Designing a minibinder for the core-binding domain of XerD

A surface that mixes oily side chains with positive charges poses a double problem: a binder has to cover the nonpolar groups without stranding the charges away from water or a partner. The site here, on the core-binding domain of the tyrosine recombinase XerD from Rhizobium meliloti, was of this kind, with leucines, alanines and tyrosines set among arginines and lysines on a mostly helical face. Every structure and binding effect below was computed, and none was measured.

Target sequence: DMSAAYVEAFLEMMSAERGAAANTLQSYERDLEDARSFLRSRGTGLTDASADDLRSYLSHLAGQGFKASSQARRLSALRQFYKFLY

Starting binder, 73 residues: PLTRRERLALIYAVLLVLFLQALEAALREAAGDKESEDYRWAKREYEAARRDLARTVSTPDGRRRIEAFLAAQ

Predicted starting complex, target first:
């Protein structure tokens, strides 16, 4: 699974280049895995997701009752990951 | 059809738009205490993400293309 390799490379980059703390890296890994799991239920993955899939993930989080701050923090992890891929 | 690189660039821009929307909601949620860490974090991230989106769409036409793609998806 290429998504797992990309996530590992991203986390190594954040540690080495940005000096991210261990708990910050663990939070990114957890949040990316949550997003990947949701996308898998829709028949896609992190690297193949469409704009509609991402909108659906945000709607899913809102439907779960997550606070706006929690939703934003999860999207922050995705933003950093996709920026790394770009 | 888009190349892989073009698709990733559009997905990143989509994510920035969604992230800005979520940050606006987080700012409204925390508006009662603008000195709180939640408010400060969201404000800081909002400003950074706005700058990143502006860099990503360097022309008004580029921005409109990304927004149209998002609306069509």
């Amino acid at each position: 699974d290429m998504s797992a390799a990309y996530v590992e490379a991203f986390l190594e980059m954040m540690s080495a280049e940005r000096g991210a703390a261990a708990n910050t890296l663990q939070s990114y890994e957890r949040d990316l895995e949550d997003a990947r799991s949701f996308l898998r239920s829709r028949g896609t993955g992190l690297t193949d997701a469409s704009a509609d899939d991402l909108r659906s993930y945000l709607s899913h989080l809102a439907g779960q009752g997550f606070k706006a701050s929690s939703q934003a923090r999860r999207l922050s992890a995705l933003r950093q990951f996709y920026k790394f891929l770009y | 059809p888009l190349t892989r690189r073009e698709r990733l660039a559009l997905i990143y821009a989509v994510l920035l738009v969604l992230f800005l929307q979520a940050l606006e909601a987080a700012l409204r949620e925390a508006a009662g205490d603008k000195e709180s860490e939640d408010y400060r974090w969201a404000k800081r991230e909002y400003e950074a993400a706005r700058r990143d989106l502006a860099r990503t769409v360097s022309t008004p036409d580029g921005r409109r293309r990304i927004e149209a793609f998002l609306a069509a998806q």

The starting binder engaged mainly through helix 1. Its Ile11, Leu15, Leu18 and Phe19 covered a nonpolar stretch that included target Ala51, Leu54, Leu58, Leu75, Leu78 and Tyr82, while its Arg7 and Glu29 hydrogen-bonded to the target backbone on either side. From binder helix 2, Asp38 and Asp52 formed salt bridges with target Arg73 and Arg79, respectively. Each variant was made by editing the best binder so far, the incumbent, and was judged against it.

1. Adding p.Ala26Leu + p.Asp38Ser to the binder was predicted to make binding weaker. Leucine lay against target Ala68 and Ser69, as alanine had, while serine gave up the salt bridge to target Arg73. Binder Glu29 also lost its hydrogen bonds to the backbone of target Ala68 and Ser69. The missing charge or crowding by leucine could have been responsible, but the paired edits could not be told apart. The starting design remained the incumbent.

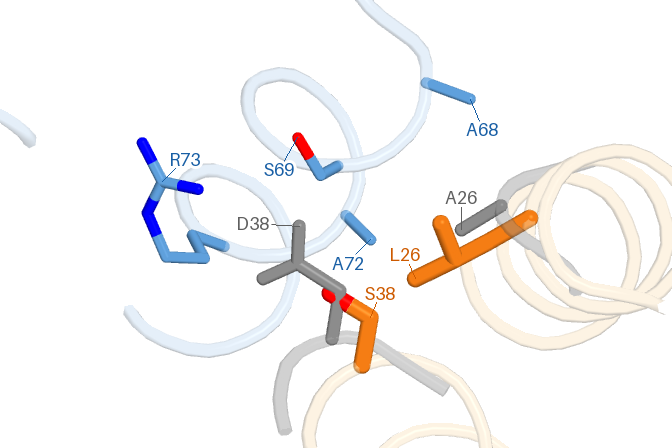
The p.Ala26Leu + p.Asp38Ser edits, with old side chains in gray, new ones in orange, and target Ala68, Ser69, Ala72 and Arg73 in blue. In every panel, a dashed line is a polar contact in that particular model; the text goes by what most predictions agree on, which may be fewer bonds.

2. For the p.Leu16Ala + p.Phe69Val variant, the modelled interface bound better. Binder Leu16 had rested on target Arg79, which alanine hardly reached. In binder helix 3, Phe69 had made no lasting contact, and valine only grazed target Arg55. Contacts shifted elsewhere: binder Arg5 met target Tyr86, binder Leu8 met target Tyr82, and binder Ile11 traded target Ser50 for Leu54. Removing bulk may have let helix 1 settle differently, though neither edit could be credited alone. Both were carried forward.

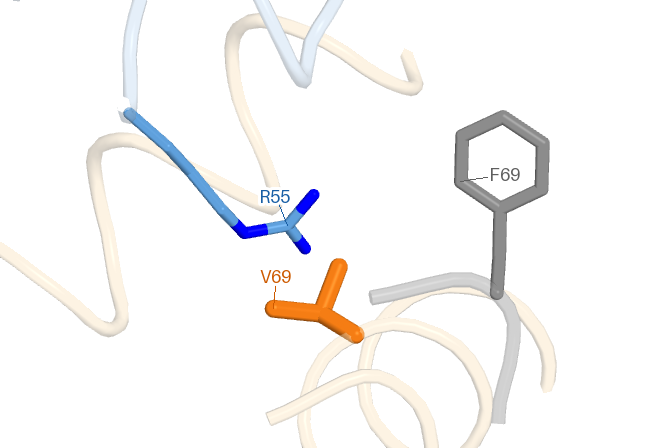
The p.Phe69Val edit beside target Arg55, with the old binder laid onto the new pose.

3. For binding to the target, p.Leu15Phe was predicted to be strongly detrimental. Leucine had sat among target Leu54, Leu78, Arg79 and Tyr82. The ring kept those neighbours and added target Leu75, but the contacts that binder Arg5, Leu8 and Ile11 had just gained disappeared. The larger, flatter side chain probably fitted this hollow poorly and displaced the helix. Touching more residues did not mean fitting better.

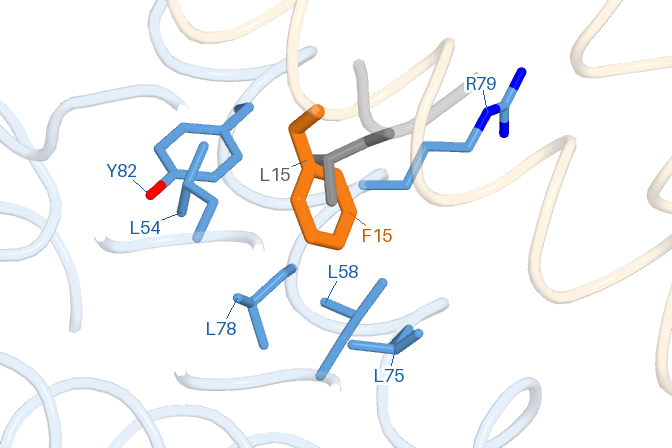
The p.Leu15Phe edit among target Leu54, Leu58, Leu75, Leu78, Arg79 and Tyr82.

4. With p.Phe19Tyr present, the binder's hold on the target was expected to stay about the same. Either ring lay across target Ala72, Leu75, Ser76 and Arg79. This partly polar patch apparently accommodated a hydroxyl without rewarding it, and phenylalanine stayed.

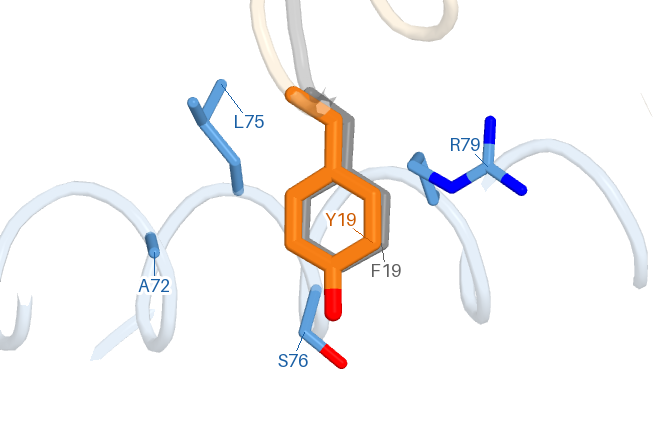
The p.Phe19Tyr edit with target Ala72, Leu75, Ser76 and Arg79.

5. Adding p.Glu29Met made little difference to predicted binding. Glutamate had touched target Lys67 and Ala68 and hydrogen-bonded to the backbone of target Ala68 and Ser69, whereas methionine merely brushed that alanine. Binder Asp38 picked up a hydrogen bond to target Ser69, which may have offset the loss. The edit was not kept.

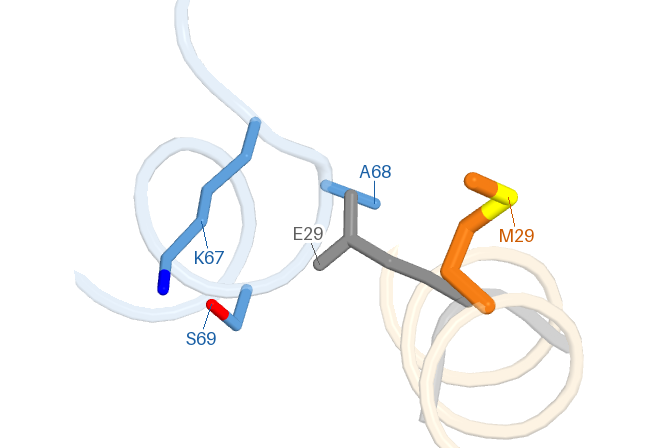
The p.Glu29Met edit with target Lys67, Ala68 and Ser69.

6. For the p.Leu8Phe variant, computed binding was essentially unchanged. Leucine had contacted target Tyr82 and Leu85, and phenylalanine also reached target Thr47 and Tyr86. At the other end of the helix, however, binder Glu29 lost its hydrogen bond to target Ser69. Gains and losses perhaps cancelled, and the incumbent stood.

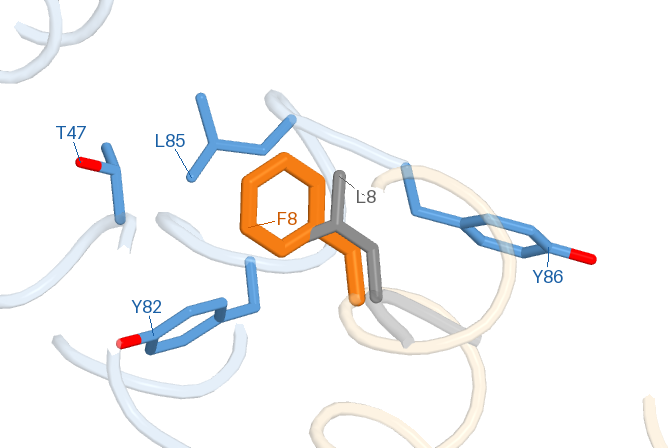
The p.Leu8Phe edit with target Thr47, Tyr82, Leu85 and Tyr86.

7. For binding to the target, p.Tyr12Gln + p.Ala26Trp was modelled as detrimental. Binder Tyr12 had leaned on target Arg79 and Lys83, hydrogen-bonding to the arginine. Glutamine lost that bond and lay against target Tyr82, Lys83 and Tyr86. Tryptophan added target Arg73 to alanine's contacts, while binder Leu15 slipped off target Leu54. Either the lost tyrosine or the added bulk could have done the harm, and both edits were dropped.

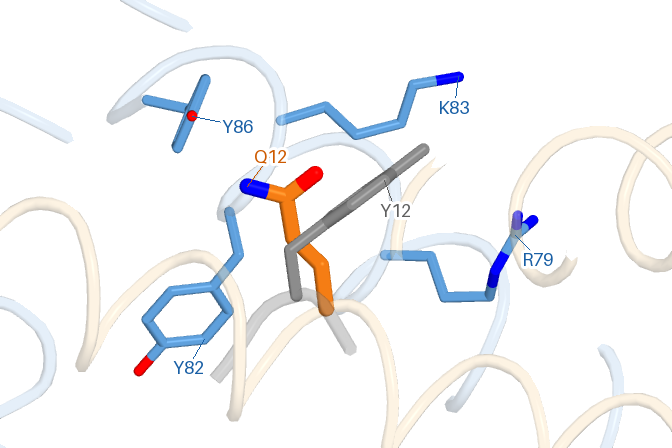
The p.Tyr12Gln edit with target Arg79, Tyr82, Lys83 and Tyr86.

8. With p.Leu18Tyr present, the binder's hold was predicted to tighten. Old and new side chains both rested on target Leu58, so their direct contacts did not explain the gain. Farther away, binder Arg7 gained contact with target Asp48 and a hydrogen bond to the backbone of target Ala49, although a few packing contacts elsewhere lapsed. A small repositioning of the helix was one possible cause. This variant became the incumbent.

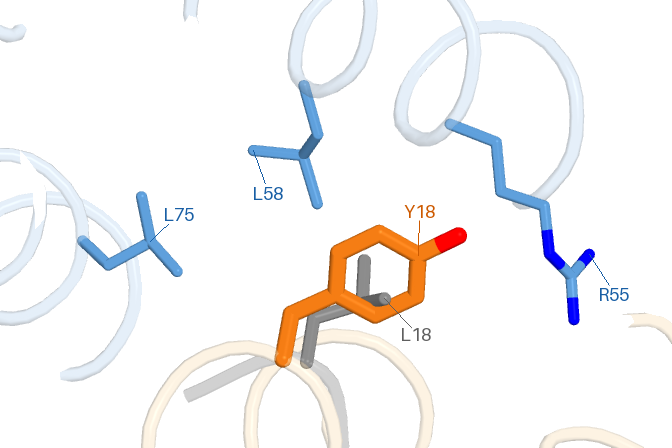
The p.Leu18Tyr edit with target Arg55, Leu58 and Leu75.

9. Adding p.Asp38Gln was expected to leave binding much as it was. Aspartate had formed salt bridges with target Lys67 and Arg73, and glutamine found no stable partner. Binder Glu29 gained a hydrogen bond to target Ser69. Surface salt bridges often yield little net benefit because water competes for both charges, which may have applied here. Aspartate was retained.

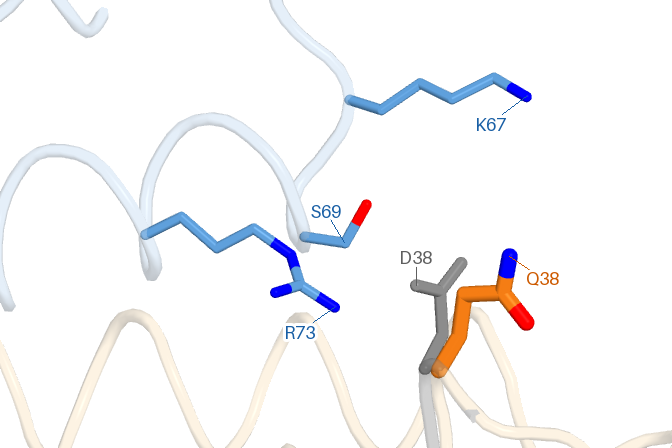
The p.Asp38Gln edit with target Lys67, Ser69 and Arg73.

10. For the p.Tyr18Val + p.Phe19Tyr variant, the modelled interface bound about as well. Valine kept the contact with target Leu58 and added target Leu75, while the new tyrosine matched phenylalanine's contacts with target Leu75, Ser76 and Arg79. In this pairing, at least, binder position 18 did not need a ring. Neither edit was adopted.

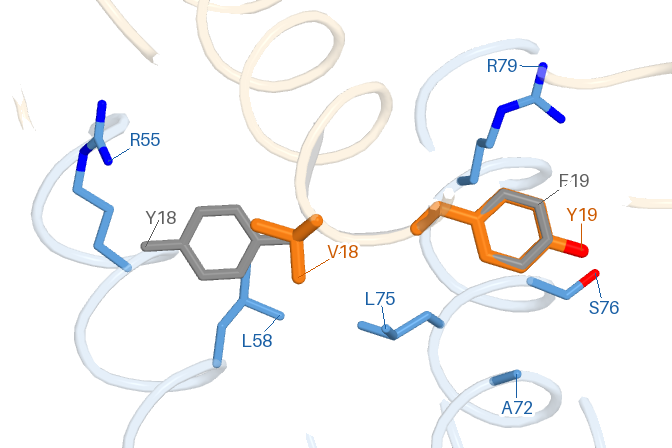
The p.Tyr18Val + p.Phe19Tyr edits with target Arg55, Leu58, Ala72, Leu75, Ser76 and Arg79.

11. For predicted binding, p.Tyr18Gln + p.Ala26Thr was neutral. Glutamine kept tyrosine's contact with target Leu58 and reached target Leu75. Where alanine had simply touched target Ala68, threonine hydrogen-bonded to the backbone of target Ala68 and Ser69, but binder Glu29 lost its own bond to that serine. The two binder side chains may have competed for the same backbone groups. The incumbent was unchanged.

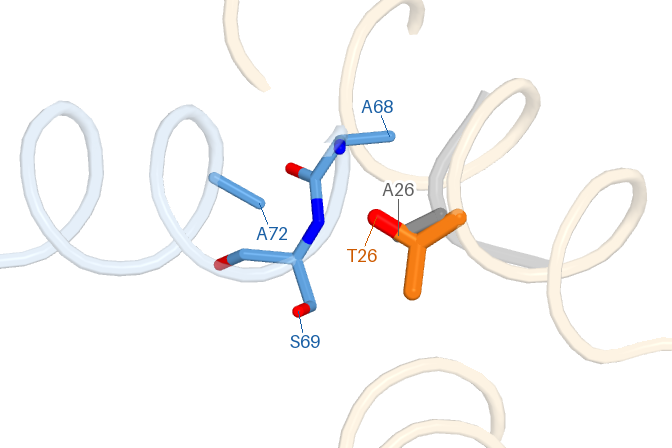
The p.Ala26Thr edit with target Ala68, Ser69 and Ala72.

12. With p.Val69Phe present, the binder's hold was computed to loosen. Valine had scarcely reached target Arg55, whereas the restored phenylalanine pressed against target Ala51, Asp52 and Arg55 and made a backbone hydrogen bond to the arginine. Meanwhile, binder Val14 lost target Arg55 and binder Leu15 lost target Leu54. Bulk on helix 3 plausibly disturbed the seating of helix 1. Valine stayed, and this reversal suggested that it had contributed to the gain in variant 2.

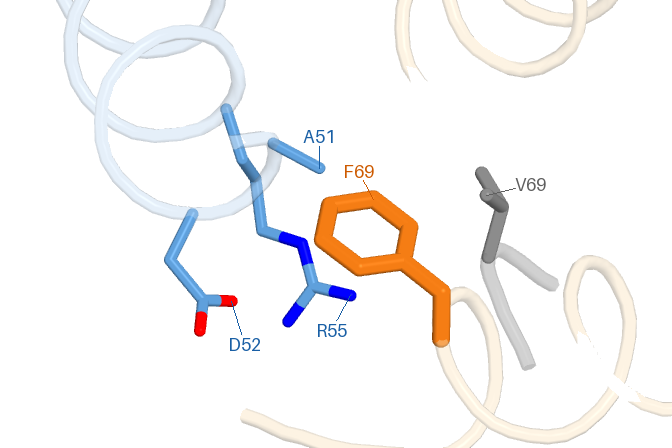
The p.Val69Phe edit with target Ala51, Asp52 and Arg55, the old binder laid onto the new pose.

13. Adding p.Phe19Thr + p.Ala26Trp was predicted to make binding much weaker. Threonine kept target Leu75 and Arg79 but lost target Ser76. Tryptophan spread beyond target Ala68 onto Ser69 and Ala72, and binder Glu29 lost its grip on target Lys67 and Ala68. A poorly filled patch at binder position 19, crowding at position 26, or both could have been the cause. All three variants with a large residue at position 26 had fared worse, but each carried a second edit. This pair was discarded.

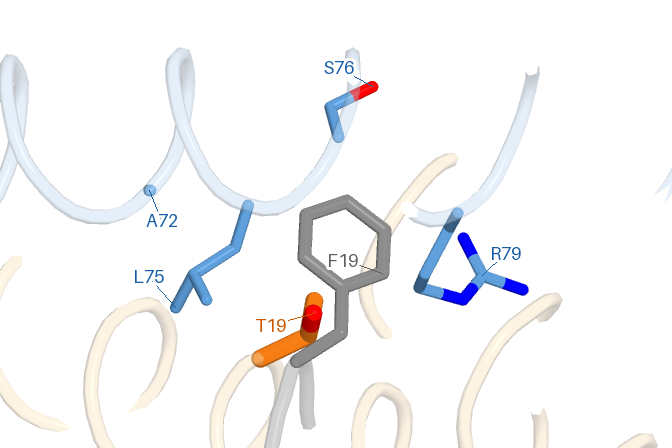
The p.Phe19Thr edit with target Ala72, Leu75, Ser76 and Arg79.

14. For the p.Tyr18His variant, the interface was expected to bind about equally well. Histidine lay on target Leu58 as tyrosine had, although binder Ile11 and Leu15 lost touch with target Leu54. Quite different residues had now matched tyrosine here, two of them alongside other edits, so neither aromaticity nor polarity alone explained its advantage over leucine. Tyrosine remained.

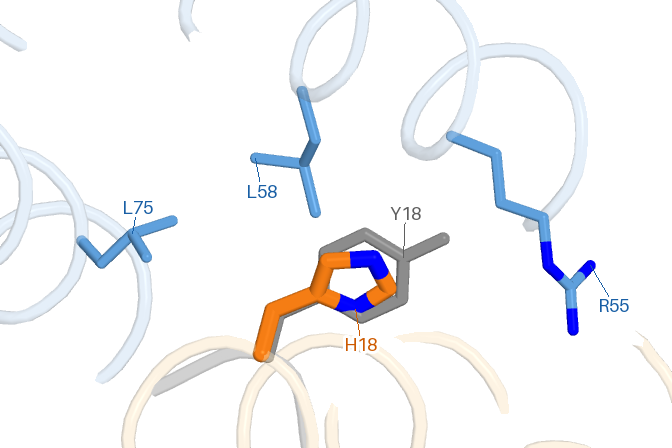
The p.Tyr18His edit with target Arg55, Leu58 and Leu75.

15. For binding to the target, p.Arg4Glu was computed to be neutral. Arginine had only skimmed target Tyr6 and Leu85, and glutamate made no persistent contact. The position was probably too peripheral for even a charge reversal to matter, and the edit was left out.

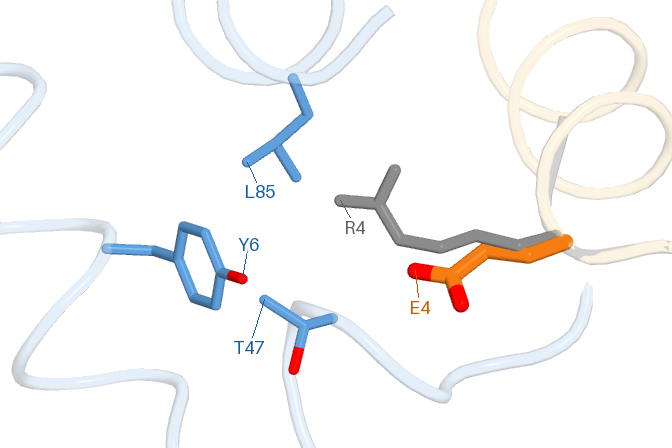
The p.Arg4Glu edit with target Tyr6, Thr47 and Leu85.

16. With p.Arg5Leu present, the binder's predicted hold stayed roughly level. Arginine had lain against target Tyr86, which leucine hardly met, and no other contacts changed. That edge contact seemed to contribute little. The incumbent kept its arginine.

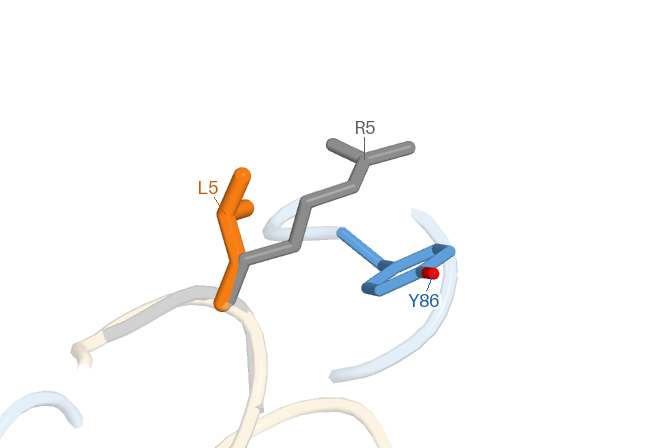
The p.Arg5Leu edit beside target Tyr86.

17. Adding p.Ala25Leu left modelled binding about the same. Leucine turned alanine's glancing contact with target Ala68 into a firm one, but binder Glu29 lost its contact with target Lys67 and its hydrogen bond to target Ser69. New packing had apparently been traded for existing interactions, and the edit was not taken up.

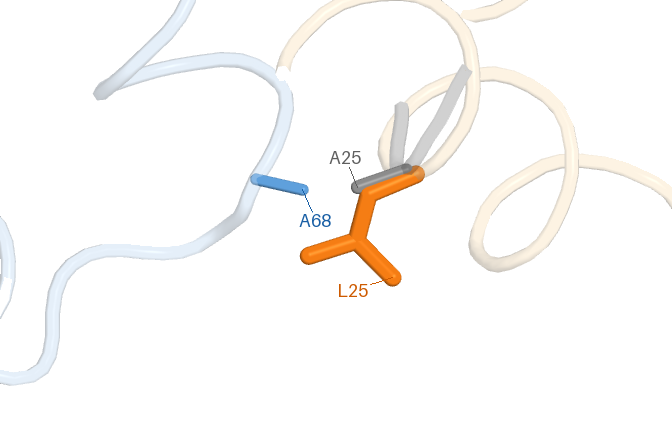
The p.Ala25Leu edit beside target Ala68.

18. For the p.Leu15Arg variant, the interface was predicted to bind far worse. Leucine had nestled among target Leu54, Leu58, Leu78, Arg79 and Tyr82. Arginine kept only Leu54 and Tyr82 of these and hydrogen-bonded to the backbone of target Ala49, while binder Arg7 lost its bond to target Thr47. The long, charged side chain probably turned toward a polar partner and left the nonpolar hollow poorly filled. Leucine stayed.

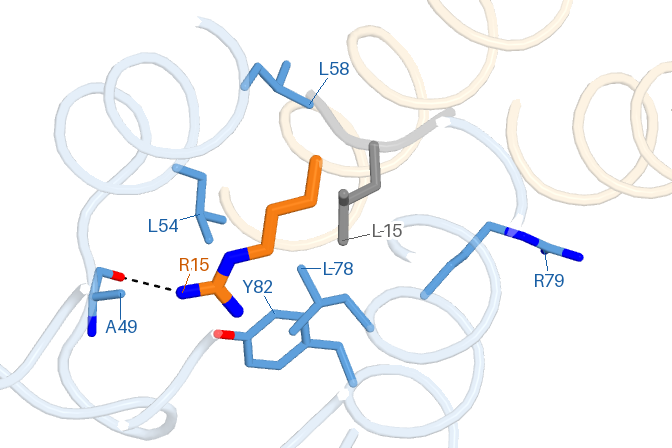
The p.Leu15Arg edit with target Ala49, Leu54, Leu58, Leu78, Arg79 and Tyr82.

19. For binding to the target, p.Arg7Val + p.Ala72Glu was expected to be neutral. Valine kept contact with target Ser50 but lost arginine's hydrogen bonds to the backbone of target Thr47 and Ala49. Binder Arg4 took over both bonds, which may have masked the loss. Glutamate settled against target Arg55, which alanine had only grazed. Neither edit was carried forward.

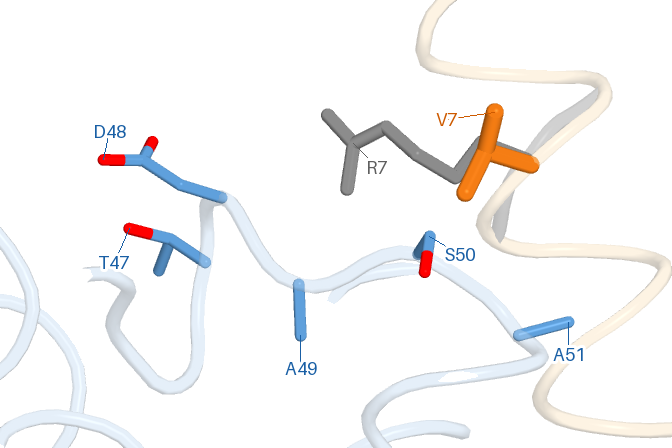
The p.Arg7Val edit with target Thr47, Asp48, Ala49, Ser50 and Ala51.

The best design overall was variant 8, which carried p.Leu16Ala + p.Leu18Tyr + p.Phe69Val and was predicted to bind far better than the start.

Final sequence: PLTRRERLALIYAVLAVYFLQALEAALREAAGDKESEDYRWAKREYEAARRDLARTVSTPDGRRRIEAVLAAQ

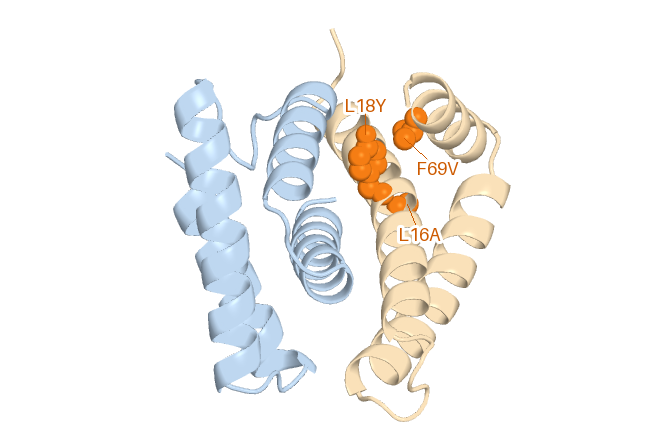
The whole final complex, with the target in pale blue, the binder in pale orange and the side chains that differ from the start as orange spheres.

For this target, the predictions favored a closely fitted nonpolar helix face built around binder Ile11, Leu15 and Phe19. Position 15 gave the clearest lesson: leucine suited it, and both phenylalanine and arginine were heavily penalized. Binder position 19 accepted phenylalanine or tyrosine, while threonine appeared only in a much poorer double variant. At binder position 18, tyrosine was preferred to leucine, with histidine about equal to tyrosine. Valine was preferred to phenylalanine at binder position 69, and the alanine at position 16 was never tested alone.

Around that core, the favored design placed its Arg7 and Glu29 against the target backbone, its Asp38 and Trp41 against target Arg73, and its Tyr12 and Asp52 against target Arg79. Binder positions 7, 29 and 38 tolerated replacement, perhaps because other residues supplied new hydrogen bonds. The predictions argued against charge or extra bulk at binder position 15, against phenylalanine at position 69 and, more tentatively, against large residues at position 26 or removing the rings at positions 12 and 19.